The target is the cellobiose-specific IIA component of a PTS system from an Erysipelotrichaceae bacterium, and the starting design is a 120-residue nanobody. Nothing here has been assayed: the structures and all effects on binding are a model's predictions.

Target sequence: MKNMELTCFNIISNAGAAKSAFLDALSAIKIKQFDSAKTKLKEGEHFLREAHKTHMGIISQEASGIKTEFSLLLMHAEDQINTAEIIKILVDELIQLYPKK

Starting design: QVQLQESGGGLVQAGGSLRLSCAASGSILSIGVTGWYRQAPGKQRELVAAINKNGATLYANSVKGRFTISRDNAANTVYLQMNSLKPEDTAVYYCNVQIFLDDGGSYSYWGQGTQVTVSS

Predicted starting complex, target first:
């Protein structure tokens, strides 16, 4: 990827926004703001899709024969997107523990 | 077919300000990740600031607090406000936009650059 810095920036920023939105959804459920929680979940899913789309740019580049150089920035981007996925899974499960009606 | 045009460069005294503009011939700035890069003579091009389509920003440590990146979607323009300029900010400044596609493809567009010269 010729502009790896922009690619990693986009992954990190969208993964961070996804994590925040998922945690906001959980907070909204705790105080029975169910419509707000639904909106936050959709926002989180949007940001996570953007992070995955950007991450696919790295995968596609390697599949086309352009080798990706290792960097700490790339490793940070990889761990941030994985962390956002894990938080989504945990938030989805934690929401099920709260009464809905 | 898509073109990026930088403008706003010039000669300025240390401590002064400039605002760079990156204008696009289409709406690509609203859907892509835009970065300002700079390249001083004999040095590699380096990322200075970036903004993604959601408005998140990133700054190089050397410019943090002095430079501000922003976007005006109606004008199809991304700006770099440069304050408290130093001689070491002297470089050609380039605008780059990367667009990431759902299938994993991407497009990258570069402008021609605008010279910024900061005199001591």
């Amino acid at each position: 990827m010729k502009n790896m810095e922009l690619t990693c920036f986009n992954i990190i920023s969208n993964a961070g926004a996804a994590k925040s939105a998922f945690l906001d959804a959980l907070s909204a459920i705790k105080i029975k703001q169910f419509d707000s929680a639904k909106t936050k979940l959709k926002e989180g899913e949007h940001f996570l899709r953007e992070a995955h789309k950007t991450h696919m740019g790295i995968i596609s580049q390697e599949a086309s024969g352009i080798k990706t150089e290792f960097s700490l920035l790339l490793m940070h981007a990889e761990d941030q997107i994985n962390t956002a996925e894990i938080i989504k899974i945990l938030v989805d499960e934690l929401i099920q523990l709260y009464p809905k009606k | 077919q898509v073109q990026l045009q930088e403008s706003g460069g010039g000669l300025v005294q240390a401590g002064g300000s400039l605002r760079l503009s990156c204008a696009a011939s289409g709406s690509i700035l609203s859907i892509g990740v835009t970065g300002w890069y700079r390249q001083a003579p004999g040095k590699q091009r380096e990322l200075v600031a970036a903004i993604n389509k959601n408005g998140a920003t990133l700054y190089a440590n050397s410019v943090k607090g002095r430079f501000t990146i922003s976007r005006d979607n109606a004008a199809n323009t991304v700006y770099l406000q440069m304050n408290s300029l130093k001689p070491e900010d002297t470089a050609v400044y380039y605008c780059n936009v990367q667009i990431f596609l759902d299938d994993g493809g991407s497009y990258s567009y570069w402008g021609q650059g605008t010279q910024v010269t900061v005199s001591s």

Residues are numbered sequentially along each chain, not by an antibody scheme. The nanobody sits against a helical face, where its Val33, Tyr37, Leu47, Ala50 and Leu58 cover the hydrophobic patch at target Leu6 and Phe9. In CDR2, Asn52 and Asn54 hydrogen-bond to the polar strip of target Asn10, Ser13 and Asn14. CDR3 hydrogen-bonds to target Asn3, rests Phe100 against target Thr7 and Thr54, and forms a salt bridge from Asp102 to target Lys53.

## Trial 1: Position 101

L101D, in CDR3, ranks better than the start and becomes the baseline. Leucine and aspartate both only graze target Lys53, so the contacts do not explain the gain. Removing a hydrophobic side chain with little to lie against may help.

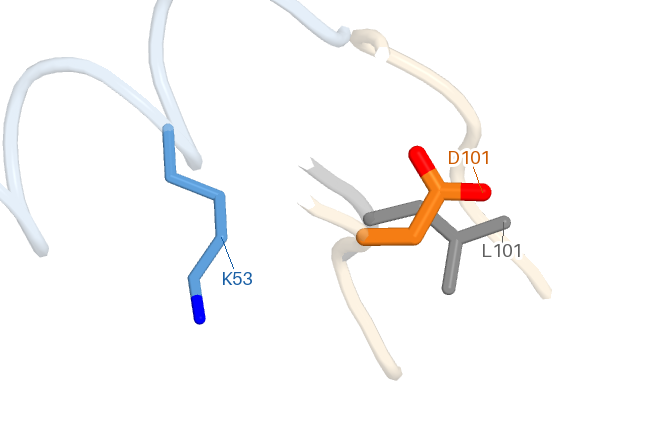
L101D beside target Lys53, with the old side chain in gray, the new one in orange and the target in blue. These views use one predicted model apiece and draw its polar contacts as dashes; the text follows the consensus of the predictions, so the two can differ.

## Trial 2: Positions 35 and 52

G35W+N52I ranks far worse, and the model cannot place the variant reliably. In the baseline, binder Gly35 lies just within reach of target Leu6, while binder Asn52 leans on target Phe9 and hydrogen-bonds to Asn10 and Ser13. Tryptophan may crowd the interface, and an isoleucine side chain cannot make those bonds; either could be responsible.

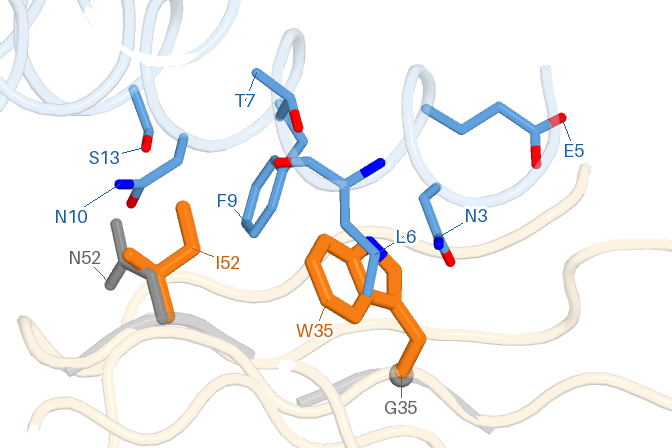
G35W+N52I laid onto the earlier pose, near target Leu6, Phe9, Asn10 and Ser13.

## Trial 3: Position 31

With I31K the ranking is essentially unchanged, and the baseline stays. Neither side chain at this CDR1 position holds a contact with the target. Shifts elsewhere, including loss of the bond from binder Asn52 to target Asn10, have little net effect.

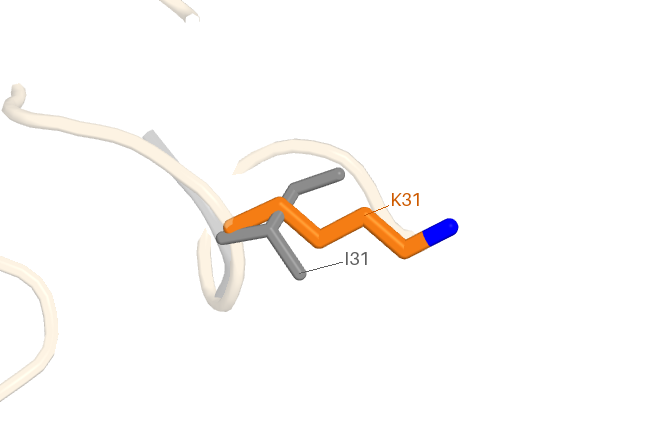
I31K, with no target residue near enough to be drawn.

## Trial 4: Positions 54 and 100

N54I+F100Y makes the modelled interaction stronger, and both mutations are carried forward. In CDR2, Ile54 trades a hydrogen bond to target Asn14 for packing against Ser13 and Asn14, while staying against Phe47, a natural partner for a nonpolar side chain. In CDR3, Tyr100 keeps the ring's contacts with target Thr7 and Thr54 and adds a hydrogen bond to Thr7. Both changes look useful, but their shares cannot be separated.

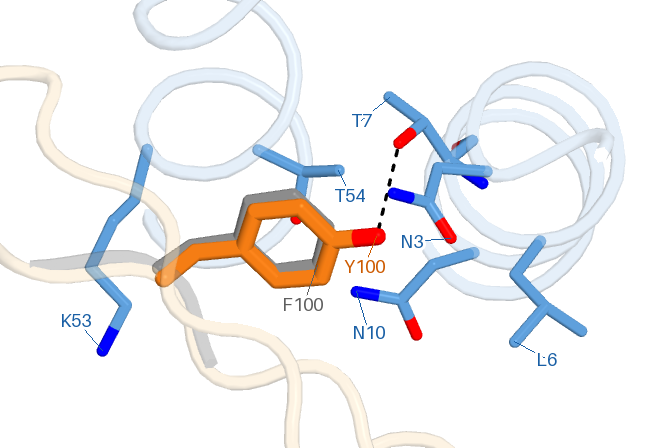
F100Y among target residues including Thr7, Asn10, Lys53 and Thr54.

## Trial 5: Positions 98 and 102

Q98F+D102Y is far inferior by the score and yields no trustworthy pose. In the baseline, binder Gln98 hydrogen-bonds to target Asn3, and binder Asp102 pairs with target Lys53. The aromatic replacements remove the amide and the charge while adding bulk, any of which might upset the fit of CDR3.

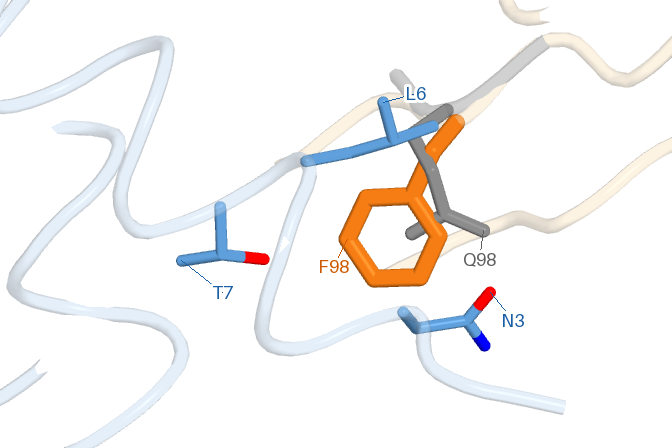
Q98F laid onto the earlier pose, beside target Asn3, Leu6 and Thr7.

## Trial 6: Position 101

D101G ranks level with the baseline, which keeps its aspartate. Glycine, too, only skims target Lys53. This suggests that the earlier gain here comes from losing leucine more than from acquiring a negative charge.

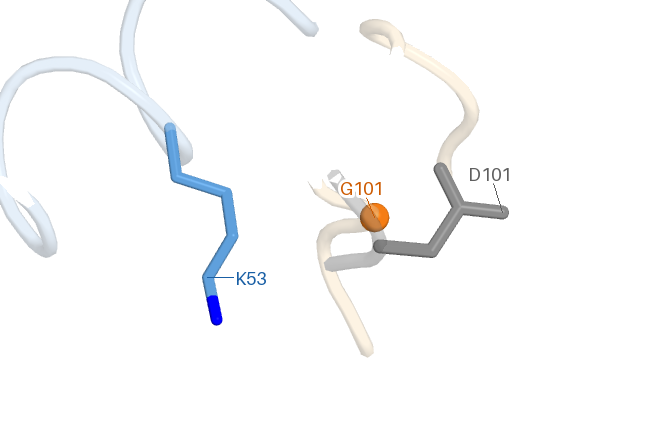
D101G next to target Lys53.

## Trial 7: Positions 53, 98 and 104

K53S+Q98V+G104L leaves the modelled interaction about as strong and is not adopted. Binder Ser53 loses the salt bridge to target Glu50, binder Val98 touches target Asn3 without hydrogen bonding, and binder Leu104 gives up faint contacts around target Gly57. Meanwhile, binder Tyr100 and Asp102 gain packing against target Asn10 and Lys53, respectively. The lost contacts may be minor, or these gains may offset them.

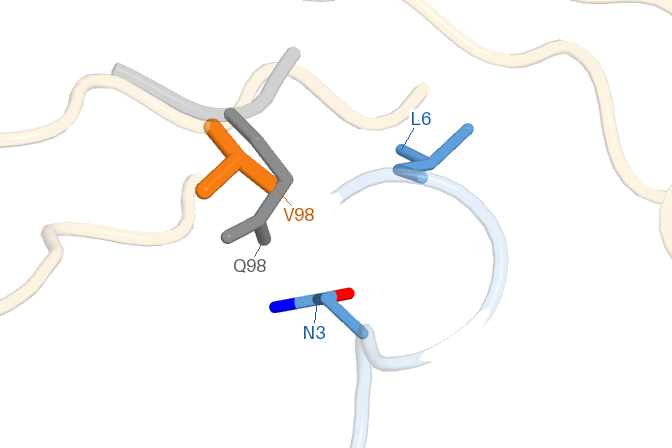
Q98V with target Asn3 and Leu6.

## Trial 8: Position 50

A50Y ranks far worse, with no dependable placement on the target. Binder Ala50, in CDR2, sits directly against target Phe9. There is probably no room for a ring where that methyl group fits.

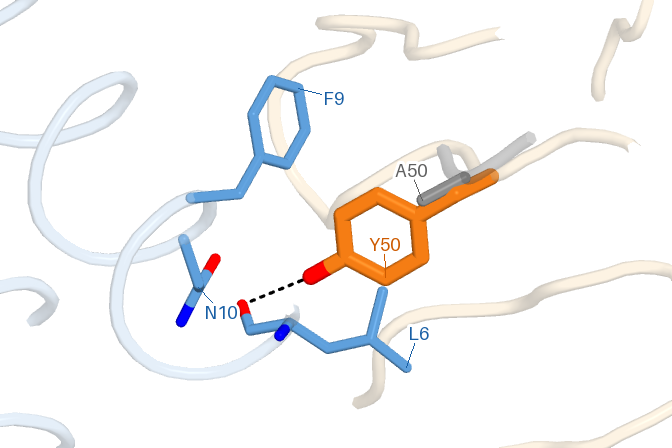
A50Y with target Leu6, Phe9 and Asn10.

## Trial 9: Position 50 again

Under A50S the modelled interaction gets weaker, so alanine stays. Serine is similar in size and still meets target Phe9. The likely cost is a hydroxyl pressed against a hydrophobic surface without a hydrogen-bonding partner.

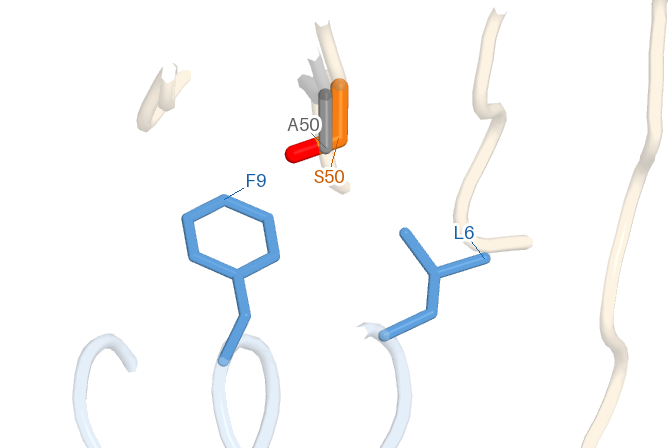
A50S beside target Leu6 and Phe9.

## Trial 10: Positions 31 and 53

I31R+K53A is about equal by the score, and the baseline stands. Binder position 31 again finds no lasting partner. Binder Ala53 gives up the salt bridge to target Glu50, and binder Ile54 loses touch with target Ser13. As in trial 7, that salt bridge appears dispensable.

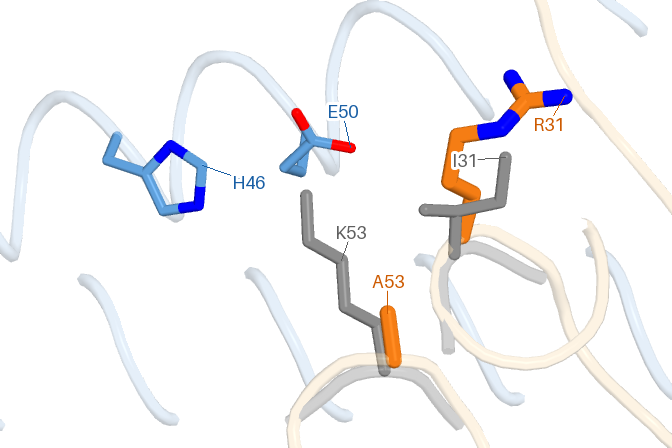
I31R+K53A, with target His46 and Glu50.

## Trial 11: Positions 101, 105 and 106

D101G+G105E+S106T ranks better and becomes the baseline. The mutated CDR3 residues do little directly: Gly101 still grazes target Lys53, Glu105 has no stable partner, and Thr106 just reaches target Gly57. Around them, binder Gln98 gains a hydrogen bond to target Thr7, binder Tyr100 meets target Asn10, and binder Gly104 makes a backbone hydrogen bond with target Ser60. The loop plausibly settles more closely. D101G alone is neutral, which points to the other mutations or to the combination.

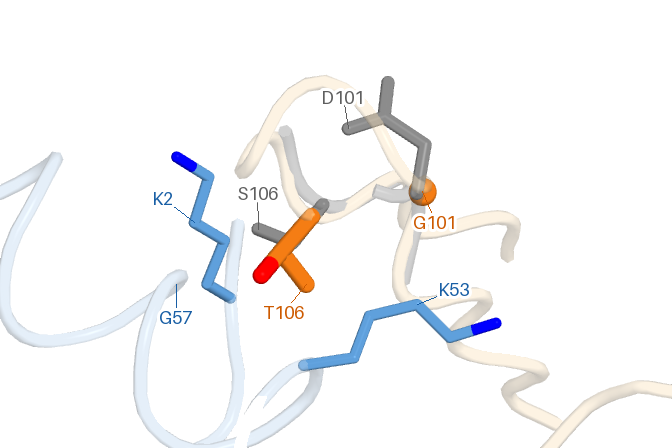
S106T and D101G, with target Lys2, Lys53 and Gly57.

## Trial 12: Positions 56 and 108

With A56M+S108F the modelled interaction gets much weaker. Binder Met56 extends from target Phe9 to Ser13, and binder Phe108 lies against target Asn3, which serine hardly reaches. However, binder Tyr100 loses its hydrogen bond to the backbone of target Thr7. The extra bulk may disturb the seating, though the contacts do not fully explain so large a drop.

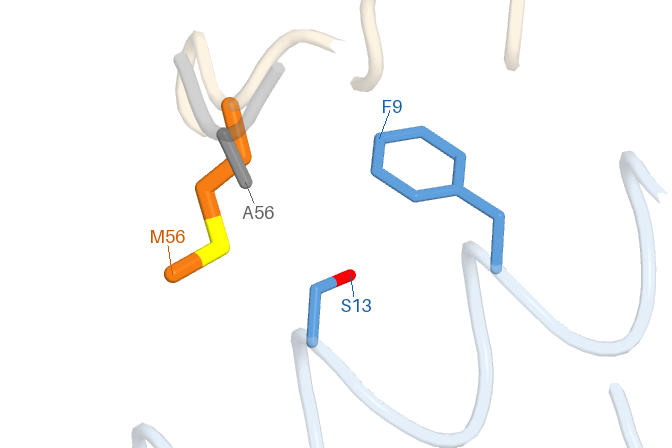
A56M near target Phe9 and Ser13.

## Trial 13: Positions 54, 98 and 102

I54L+Q98D+D102N is inferior by the score. Binder Leu54 keeps the same partners as isoleucine. Binder Asp98 loses the glutamine's hydrogen bonds to target Asn3 and Thr7, and the neutral binder Asn102 cannot form the salt bridge to target Lys53. These polar losses are plausible causes, but no mutation is isolated, and packing around target Leu6 and Phe9 also rearranges.

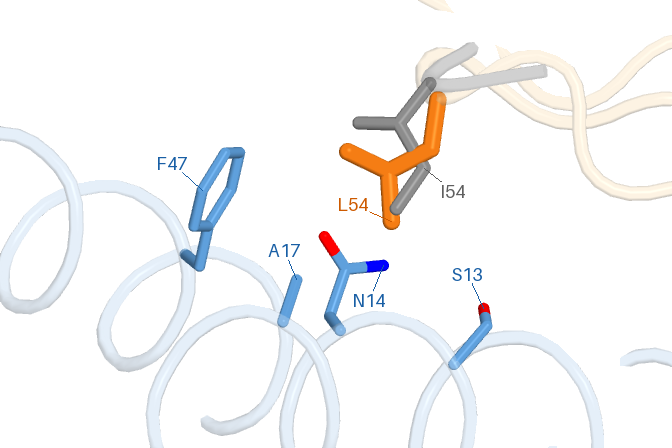
I54L among target Ser13, Asn14, Ala17 and Phe47.

## Trial 14: Position 106

T106W ranks worse. Tryptophan lies against target Gly57 and Gln61, where threonine only brushes Gly57, but binder Tyr37 loses contact with target Leu6. Added bulk in this loop may come at the expense of the hydrophobic patch.

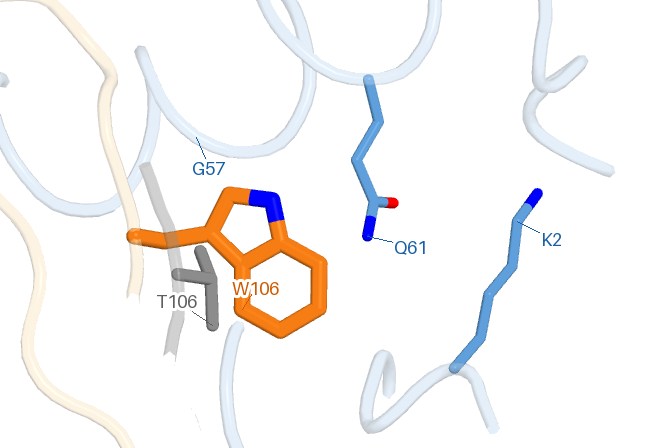
T106W with target Lys2, Gly57 and Gln61.

## Trial 15: Positions 54 and 100

I54N+Y100F, which restores the starting residues at both sites, weakens the modelled interaction. Binder Asn54 recovers its hydrogen bond to target Asn14 but gives up packing there and at Ser13. Binder Phe100, lacking a hydroxyl, loses the bonds to the side chain and backbone of target Thr7, and also its contact with target Lys53. This supports trial 4, again for the pair only.

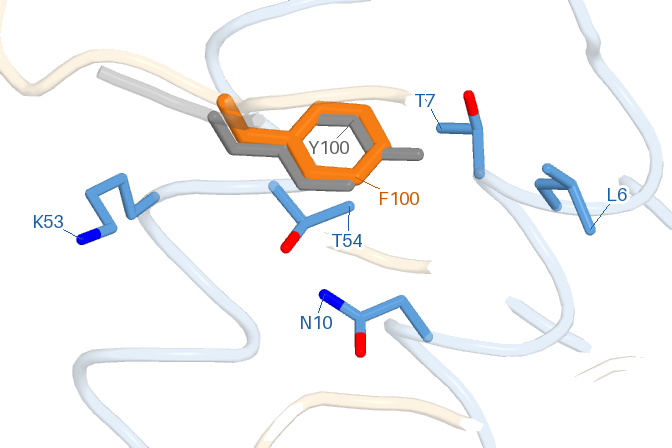
Y100F with target Leu6, Thr7, Asn10, Lys53 and Thr54.

## Trial 16: Position 50

By the score, A50V is inferior to the baseline. Valine reaches target Leu6 as well as Phe9, but binder Val33, Tyr37 and Leu47 lose their respective contacts with target Phe9, Leu6 and Glu5. Even modest branching seems to prop the surfaces apart. Together with tyrosine and serine, this suggests a site suited to a side chain both small and nonpolar.

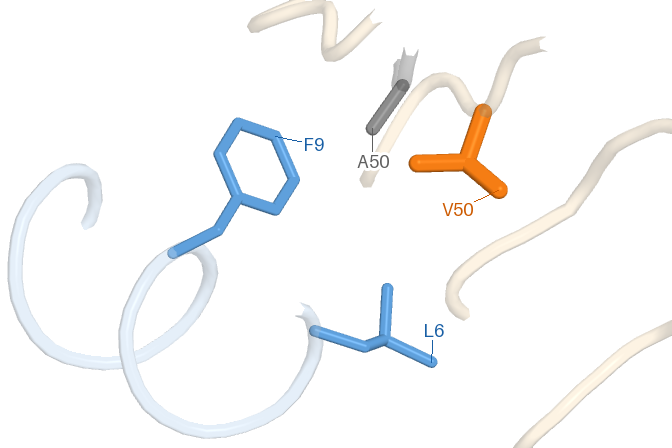
A50V against target Leu6 and Phe9.

## Trial 17: Positions 56 and 98

A56D+Q98V ranks about the same and is not carried forward. Binder Asp56 stays against target Phe9 and adds a hydrogen bond to Ser13. Binder Val98 still touches target Asn3 but forfeits the bonds to Asn3 and Thr7. A gain and a loss may cancel, or both may be small.

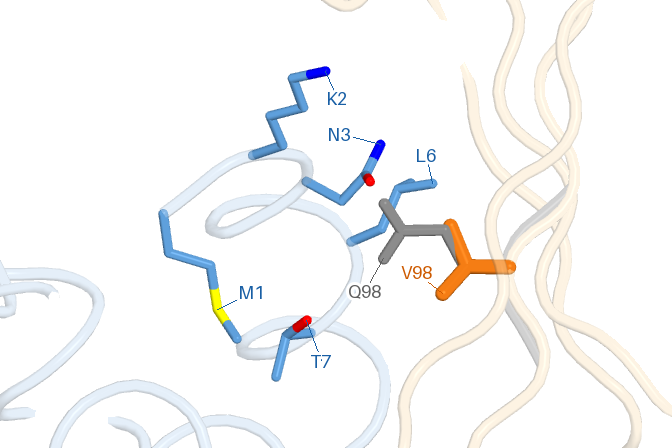
Q98V near target residues including Asn3, Leu6 and Thr7.

## Trial 18: Positions 33 and 100

V33T+Y100T makes the modelled interaction far weaker. Binder Thr33 keeps valine's contacts and adds a hydrogen bond to target Asn10. Binder Thr100 retains only target Lys53, losing Thr7, Asn10 and Thr54, and CDR3 also loses hydrogen bonding to target Asn3 and Ser60. The missing ring is the likelier cause, since threonine's hydroxyl has much less reach, although neither mutation is tested alone.

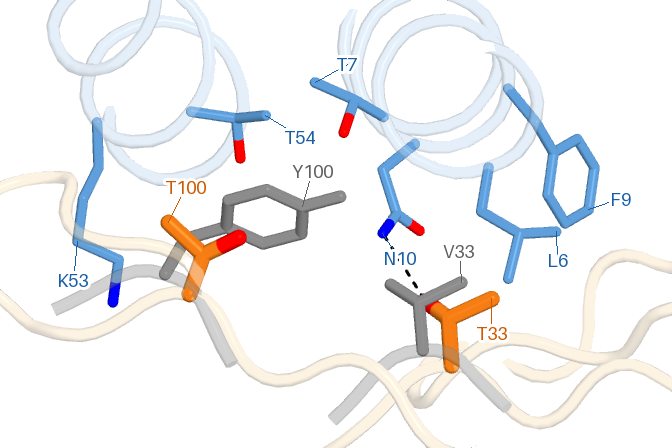
V33T+Y100T with target Leu6, Thr7, Phe9, Asn10, Lys53 and Thr54.

## Trial 19: Positions 96, 100 and 108

N96Y+Y100H+S108Y ranks far worse, and the nanobody shifts on the target. Binder Tyr96 loses the asparagine's bond to target Asn3, binder His100 leaves target Thr7 for Asn82, and binder Tyr108 bonds to target Glu78. Binder Ala50 and Gln98 also part from target Phe9 and Asn3, respectively. The new contacts apparently do not replace the original arrangement.

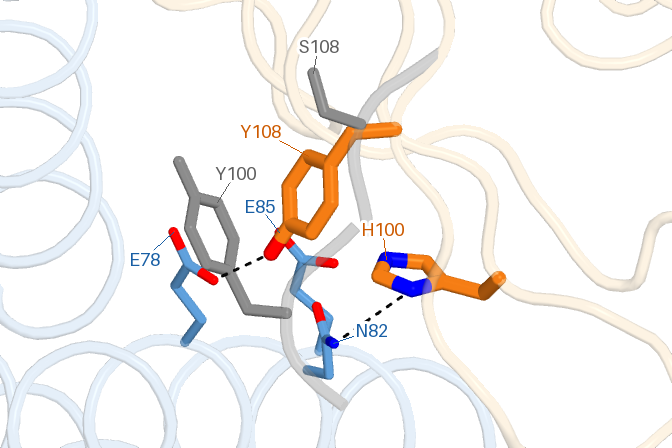
Y100H and S108Y, with the old binder laid onto the new pose, near target Glu78, Asn82 and Glu85.

## The final design

The best design is the baseline from trial 11, which differs from the start by N54I+F100Y+L101G+G105E+S106T. It ranks far better than the start, and its interface is predicted with moderate confidence.

Final design: QVQLQESGGGLVQAGGSLRLSCAASGSILSIGVTGWYRQAPGKQRELVAAINKIGATLYANSVKGRFTISRDNAANTVYLQMNSLKPEDTAVYYCNVQIYGDDGETYSYWGQGTQVTVSS

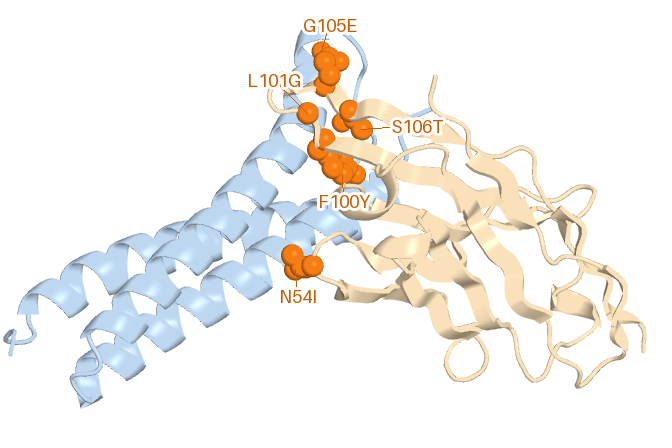
The whole final complex, with the target in pale blue, the binder in pale orange and the side chains that differ from the start as orange spheres.

## What this target wants

The predictions favor a close, nonpolar cover over target Leu6 and Phe9, supplied by binder Val33, Tyr37, Leu47, Ala50, Ala56 and Leu58. Alanine outranks every alternative tried at binder position 50. They also favor binder Ile54 and Tyr100 as a pair: an aliphatic side chain against target Phe47, and a ring spanning target Thr7 and Thr54 with a hydroxyl that bonds to Thr7.

The best-ranked design keeps amides at binder Asn52, facing target Asn10 and Ser13, and at binder Asn96 and Gln98, facing target Asn3, plus an acid at binder Asp102 for target Lys53. Evidence for these comes only from combined mutations, and valine at 98 is tolerated in the combinations tried. Binder positions 31 and 53 appear permissive, and 101 does better as glycine or aspartate than as leucine.

The predictions disfavor added bulk or polarity at binder position 50, tryptophan at 106, and the combinations that replace Tyr100 or put aromatics at 35, 96, 98 or 108. A larger side chain can gain contacts of its own while the design loses others, so each mutation is best judged across the whole interface.